# Changing a nanobody against a Wolbachia tetratricopeptide repeat protein

The target sequence came from a tetratricopeptide repeat protein of Wolbachia: MITRKKKTLLERALPISEKHYGPDYFEVAAILTNLSSSYGTLGNHNKQKELLERTLTIKEKHYGPDHFEVARTLANLGNSYRALGTPQKAKELLERALPVLRTCLKSS

The starting binder was this nanobody, numbered sequentially along its chain: EVQLVESGGGLVQAGGSLRLFCAASGFTVSDYIMAWLRQAPGKRREWVALIFEFGFTVYADSVKDRFTISRDNAKNTVSLQMNSLKPEDTAIYFCARVGDPPSTLWGQGTQVTVSS

Backbone model:
Amino acid sequence: MITRKKKTLLERALPISEKHYGPDYFEVAAILTNLSSSYGTLGNHNKQKELLERTLTIKEKHYGPDHFEVARTLANLGNSYRALGTPQKAKELLERALPVLRTCLKSS
Amino acid sequence: EVQLVESGGGLVQAGGSLRLFCAASGFTVSDYIMAWLRQAPGKRREWVALIFEFGFTVYADSVKDRFTISRDNAKNTVSLQMNSLKPEDTAIYFCARVGDPPSTLWGQGTQVTVSS
């Protein structure tokens, strides 16, 4: 119930943010990430995947392919593919994400 | 004020088991990628296990099938179950909240010693 309410608010915010910034602008990615989390919690992994694919495109353009935020999105997208029964795609995305995450853990 | 506090370390014989706990305060563990790392004497700190926001887990090859990372969202804790322990698992074990450096949050660590 709290998650469904959060999803509804984010769905209202998304088109406003898209109109203000543009649909492919970095600020939209934060709303997409939060919305994908809500859909995942509610069990709609197809919608979660779709939102995360769009999020990934925006973050790759903004950060480049080797950034923590891209790796985080790759891992979460991989999880949505696993939930949908496509574990080979999940493995591919994770194999891309892990070297970046390992590098983030070495930088202390 | 955010912090991580590890516990459960100790001395254990080879082949034995141990469970580590990481208590988080100031944030919700399920909102972050959480990790266990270890530092053996004279070596660099190395990652051991990761748990992602949605519960997906990944392990270093050296501990795969022997260690299990998990979390308890109600208690806001992350755990590391360590089975079939070997002397080379001797290390200080750290819990971490993974971030874009330098924003990774580290605990102070708990010592695990595995005797032959």
């Amino acid at each position: 119930m709290i998650t469904r309410k959060k999803k509804t608010l984010l769905e209202r915010a998304l088109p406003i943010s898209e109109k203000h910034y543009g649909p492919d602008y970095f600020e939209v990615a934060a709303i997409l990430t939060n919305l994908s989390s809500s859909y995942g919690t509610l069990g709609n992994h197809n919608k979660q995947k779709e939102l995360l694919e769009r999020t990934l495109t925006i973050k790759e353009k903004h950060y480049g392919p080797d950034h923590f935020e891209v790796a985080r999105t790759l891992a979460n997208l991989g999880n949505s593919y696993r939930a949908l029964g496509t574990p080979q795609k999940a493995k591919e995305l994770l194999e891309r994400a892990l070297p970046v995450l390992r590098t983030c853990l070495k930088s202390s | 004020e955010v912090q991580l506090v590890e516990s459960g370390g100790g001395l254990v014989q080879a082949g034995g088991s141990l469970r580590l706990f990481c208590a988080a305060s100031g944030f919700t563990v399920s909102d972050y990628i959480m990790a266990w790392l270890r530092q053996a004497p004279g070596k660099r700190r190395e990652w051991v296990a990761l748990i992602f926001e949605f519960g997906f887990t990944v392990y270093a090859d050296s501990v795969k099938d022997r260690f299990t990372i998990s979390r308890d969202n109600a208690k806001n804790t992350v755990s590391l179950q360590m089975n079939s322990l070997k002397p080379e698992d001797t290390a200080i074990y750290f819990c971490a909240r993974v971030g874009d450096p330098p924003s990774t949050l580290w605990g102070q660590g708990t010592q695990v010693t595995v005797s032959s």

None of these binders was made or tested, and all structures and binding effects are predictions.

1. After F54Q and F56L, both in CDR2, the binder was predicted to bind tighter. F54 had rested against target S37 and N76. Q54 kept those contacts and formed hydrogen bonds, through its side chain to target S36 and Q48 and through its backbone to target N76 and N79. L56 covered target N79, R82 and L94, as F56 had. An amide plausibly suited this polar helical patch better than a ring, though neither change was tried alone. This variant became the baseline.

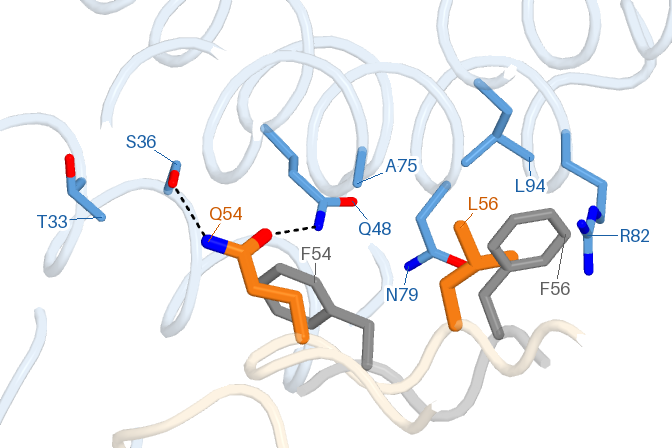
F54Q and F56L are shown with old side chains in gray, new ones in orange and target residues, including S36, Q48, N79 and L94, in blue. In every panel, a dashed line is a polar contact in that particular model; only those that persist from model to model count as bonds in the text.

2. When E53N was evaluated, its predicted binding was far weaker than the baseline's. In CDR2, E53 had formed a salt bridge with target R72 and a hydrogen bond with target N76. The shorter, neutral asparagine only grazed N76. Binder D31 and Q54 also lost contacts, suggesting that the glutamate helped position its surroundings.

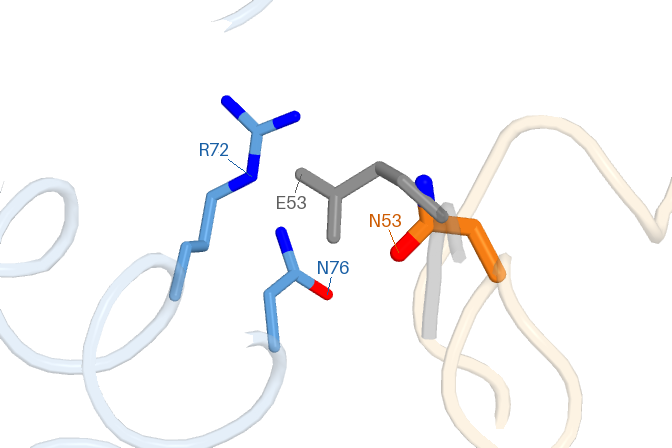
E53N is shown beside target R72 and N76.

3. According to the prediction, the D100F variant bound about as well as the baseline. In CDR3, D100 had hydrogen-bonded to target H67 and leaned on target F68. Phenylalanine lay against both, perhaps making up in packing for the lost bond. The change was not kept.

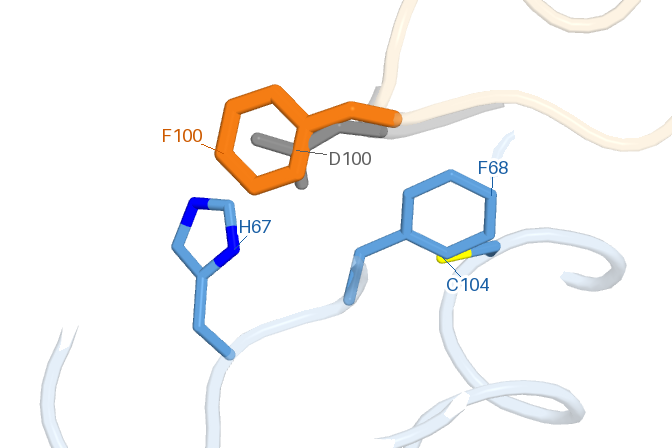
D100F is shown with target H67, F68 and C104.

4. Variant E53R was predicted to lower affinity sharply. It could not be placed reliably on the target, so its contacts were unknown. Putting a positive charge where glutamate had paired with target R72 presumably turned attraction into repulsion.

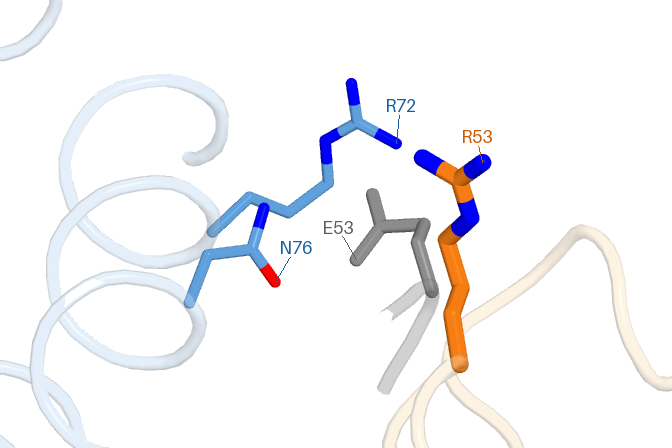
E53R is shown with target R72 and N76.

5. In the model, E53Q left the binder holding the target far less tightly. Q53 only brushed target R72 and N76, and binder D31 and Q54 again lost contacts. Glutamine has nearly the shape of glutamate, so this comparison pointed to the negative charge as the important feature.

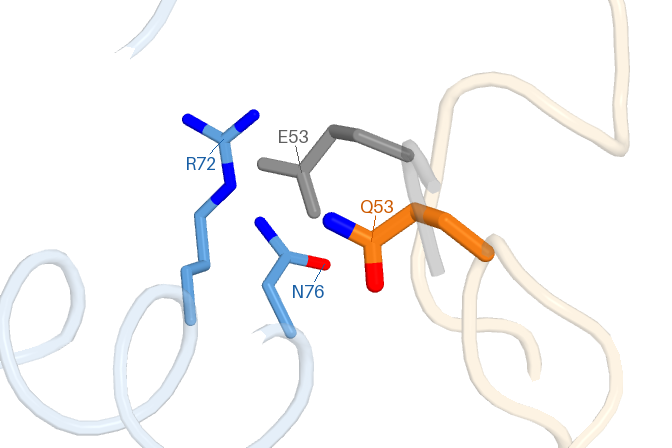
E53Q is shown near target R72 and N76.

6. After Q54T, the binder was expected to bind more loosely. Threonine kept the backbone hydrogen bonds to target N76 and N79 and bonded to both through its side chain, but lost target S36, S37 and Q48. These nearer bonds apparently could not replace glutamine's longer reach.

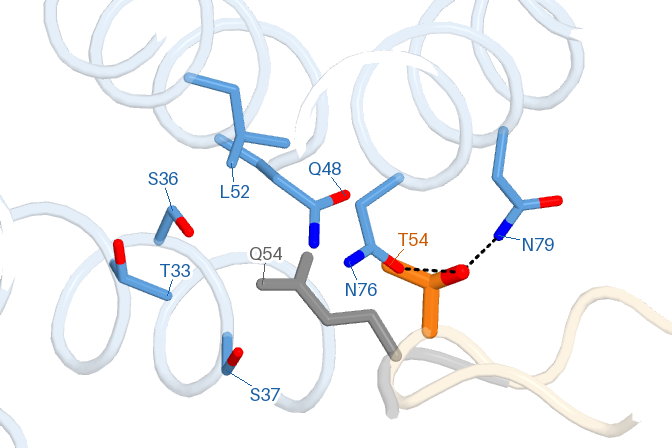
Q54T is shown among target S36, S37, Q48, N76 and N79.

7. On evaluation, Q54A gave weaker computed binding than the baseline. Alanine preserved the backbone bonds to target N76 and N79, but its methyl group could not hydrogen-bond to target S36 or Q48. This supported the idea that glutamine's amide made a contribution of its own.

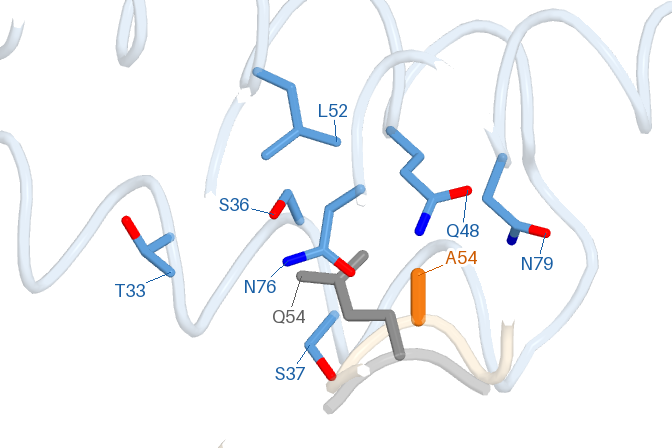
Q54A is shown with target S36, S37, Q48, N76 and N79.

8. The prediction had the P101I variant binding much like the baseline. In CDR3, P101 had touched target C104, and isoleucine touched target T103 as well. The wider contact brought no evident benefit, so proline stayed.

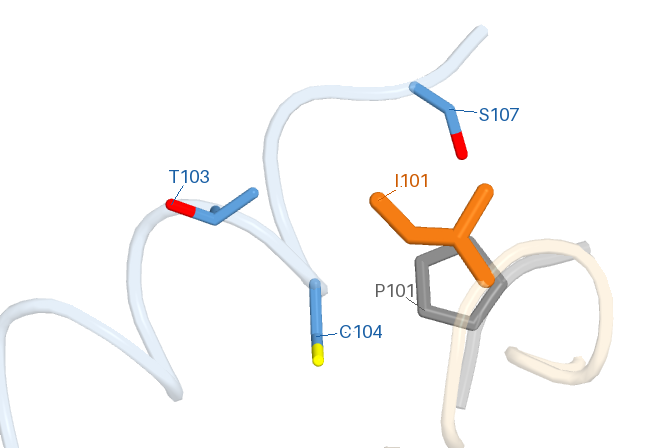
P101I is shown beside target T103, C104 and S107.

9. Variant E53A was modelled as strongly affinity-lowering. Alanine gave up the bonds to target R72 and N76 and found no lasting contact. Its binder neighbour Q54 also lost hold of target S36, S37 and Q48, again suggesting that the salt bridge anchored this part of CDR2.

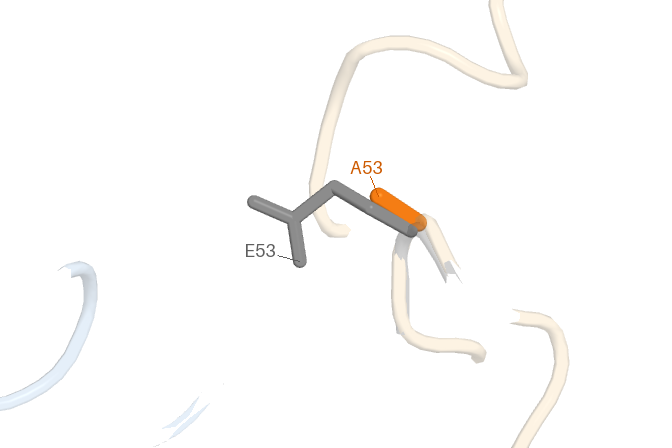
E53A is shown with the old binder laid onto the new pose and no target residue near enough to draw.

10. Together, Q54T and D100N left the binder with looser predicted binding. T54 again traded target S36 and Q48 for side-chain bonds to target N76 and N79, while N100 stayed against target F68 but lost the bond to target H67. Q54T alone had already been unfavorable, so no cost could be assigned to D100N.

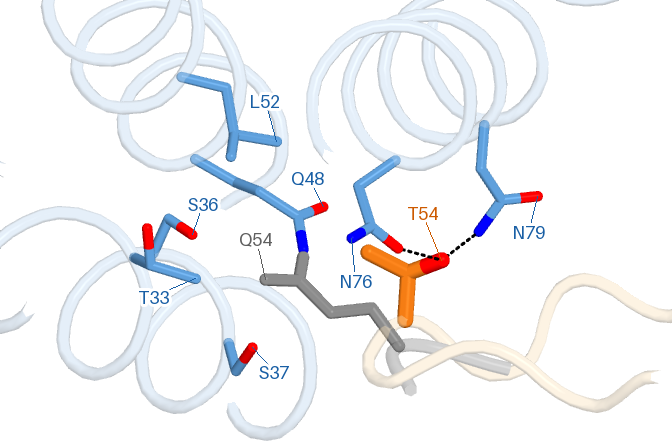
The Q54T change is shown amid target S36, S37, Q48, N76 and N79.

11. After Q54N, the binder was predicted to bind far more loosely. Asparagine carries the same amide on a chain one carbon shorter, yet it merely rested against target N79. Even the backbone hydrogen bonds, which alanine had kept, disappeared. That may explain why this seemingly conservative change cost more than removing the amide altogether.

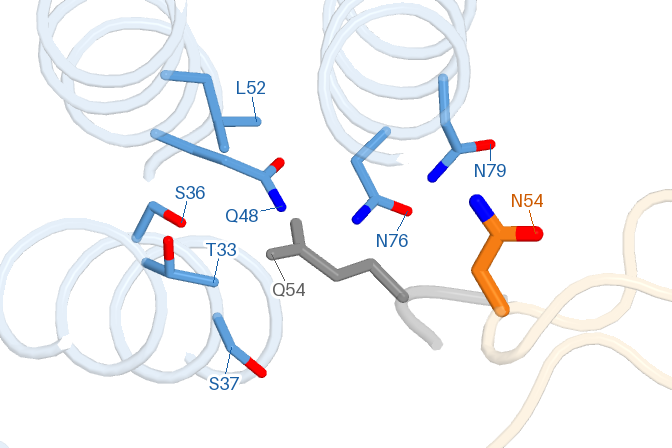
Q54N is shown with target S36, S37, Q48, N76 and N79.

12. When D31S was evaluated, its modelled binding was about as strong as the baseline's. This CDR1 position hydrogen-bonded to target R72 through its backbone, which serine did too. Binder D100 lost its bond to target H67 without evident cost. The baseline stayed as it was.

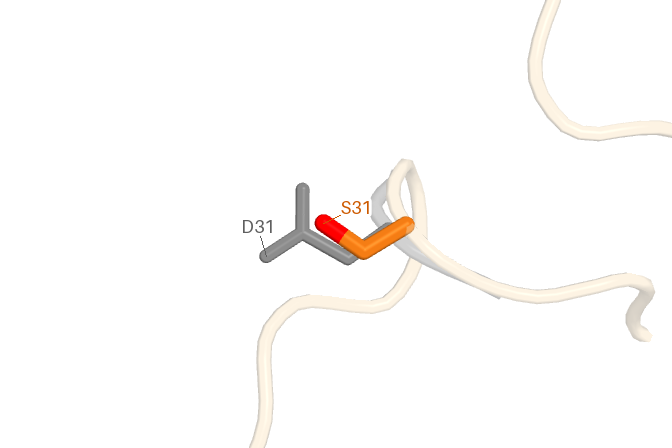
D31S is shown with no target residue close enough to draw.

13. According to the prediction, the D31G variant bound about as tightly as the baseline. The backbone bond to target R72 survived removal of the whole side chain, implying that the aspartate itself added little. This change was also left behind.

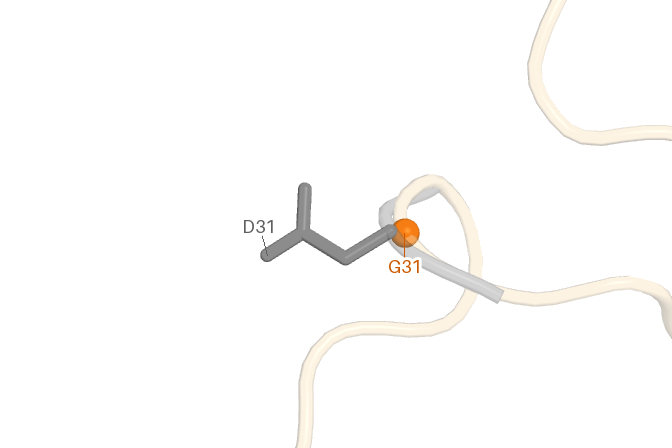
D31G is shown without target residues, as none lay close enough.

14. Variant D100P was predicted to enhance affinity. Proline kept the contact with target F68 and gave up the hydrogen bond to target H67. Elsewhere, binder L56 gained target A75, and binder V98 lost target F68. The contacts did not readily explain the gain, although proline's ring may have steadied CDR3 in a suitable shape. This variant became the baseline.

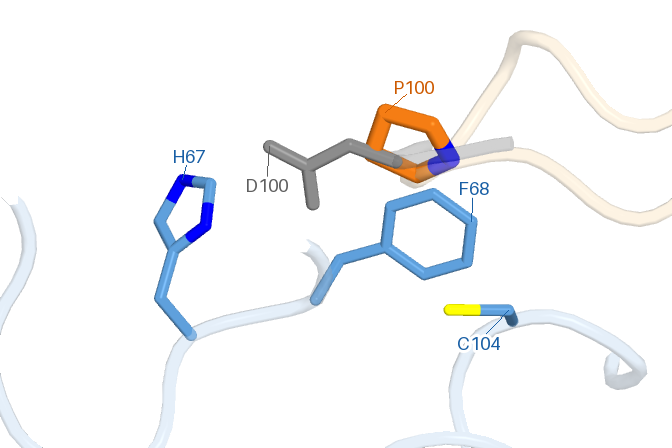
D100P is shown near target H67, F68 and C104.

15. In the model, T104W left the binder gripping the target far less tightly. In CDR3, T104 had hydrogen-bonded to the backbone of target C104, whereas tryptophan lay against target L105 and S108. Binder L37, F52 and L56 lost contact with target L105, L94 and R82, respectively. Besides removing a bond, the bulky ring may have shifted the wider interface.

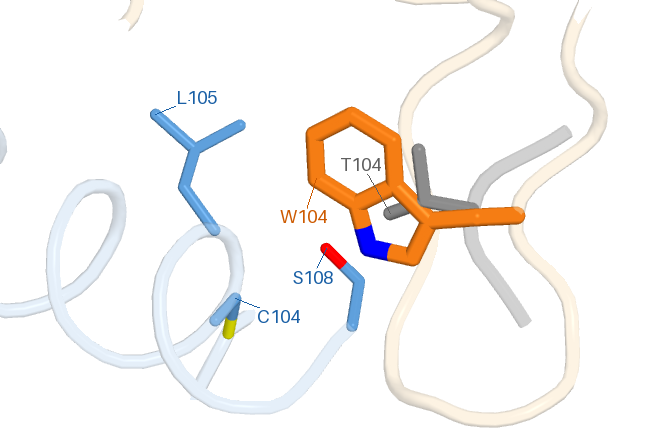
T104W is shown beside target C104, L105 and S108.

16. After V58T, the binder was expected to bind tighter. In CDR2, V58 had touched target L94 and L98, while threonine touched only L94. Threonine is similar in shape, with a hydroxyl replacing one methyl, but no new hydrogen bond to the target appeared, so the contacts left the gain unexplained. The change joined the baseline.

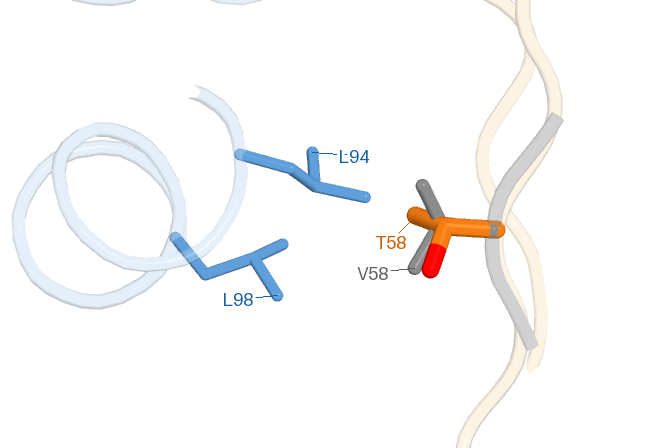
V58T is shown with target L94 and L98.

17. Evaluated on this newer baseline, E53Q gave far weaker predicted binding. Glutamine lay against target R72 without the salt bridge or the bond to target N76. Binder Q54 gained a hydrogen bond to target N79 but lost those to target S36 and N76. The gains elsewhere had evidently not made the charge dispensable.

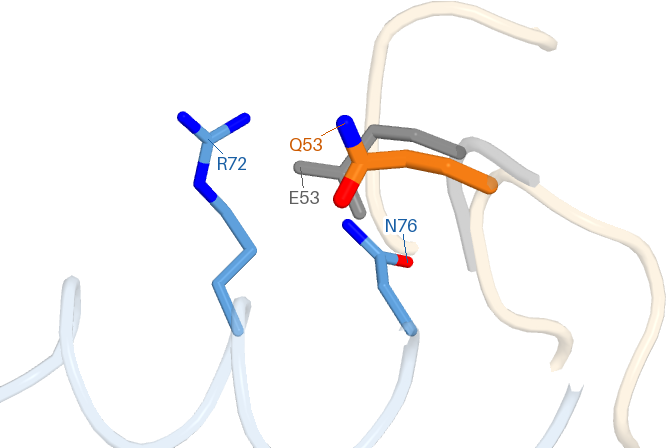
E53Q is shown beside target R72 and N76.

18. The prediction put the S103K variant about level with the baseline in binding. Neither serine nor lysine made a persistent target contact from this CDR3 position, which probably explained why the added length and charge mattered little. Serine was retained.

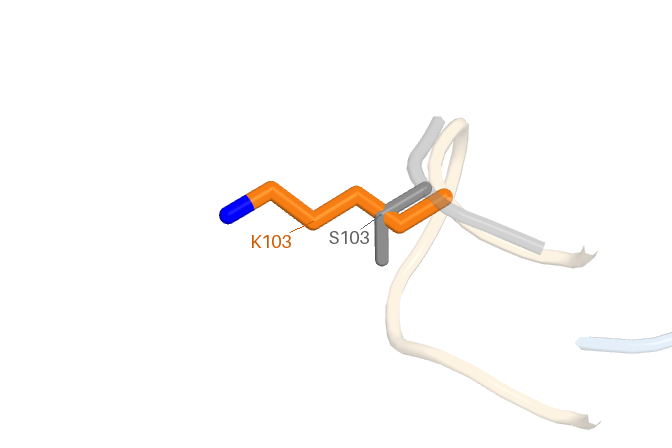
S103K is shown with no target residue near enough to draw.

The best design carried F54Q, F56L, V58T and D100P, had a confidently modelled interface, and was predicted to bind far better than the start: EVQLVESGGGLVQAGGSLRLFCAASGFTVSDYIMAWLRQAPGKRREWVALIFEQGLTTYADSVKDRFTISRDNAKNTVSLQMNSLKPEDTAIYFCARVGPPPSTLWGQGTQVTVSS

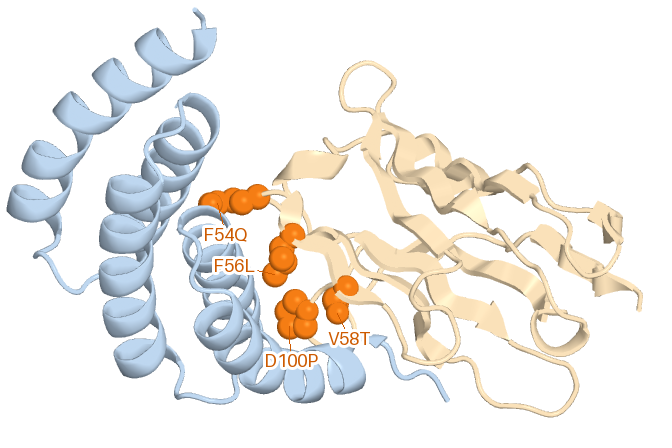
The final complex is shown with the target in pale blue, the binder in pale orange and the side chains changed from the start as orange spheres.

Against this target, the predictions favored a binder anchored through CDR2, with glutamate at 53 to pair with target R72 and glutamine at 54 to reach target S36 and Q48 while its backbone bonded to target N76 and N79. Around that polar centre, binder I33, F52 and L56 supplied nonpolar packing, and framework L37, W47 and W106 covered target L105, though none of these was varied alone. The predictions also favored threonine over valine at binder position 58, proline at 100 against target F68, and keeping the small, hydrogen-bonding threonine at 104.

Binder positions 31, 101 and 103 tolerated the changes tried without benefiting from them. The predictions argued against removing or reversing the charge at 53, shortening the side chain at 54, especially to asparagine, and placing a bulky tryptophan at 104.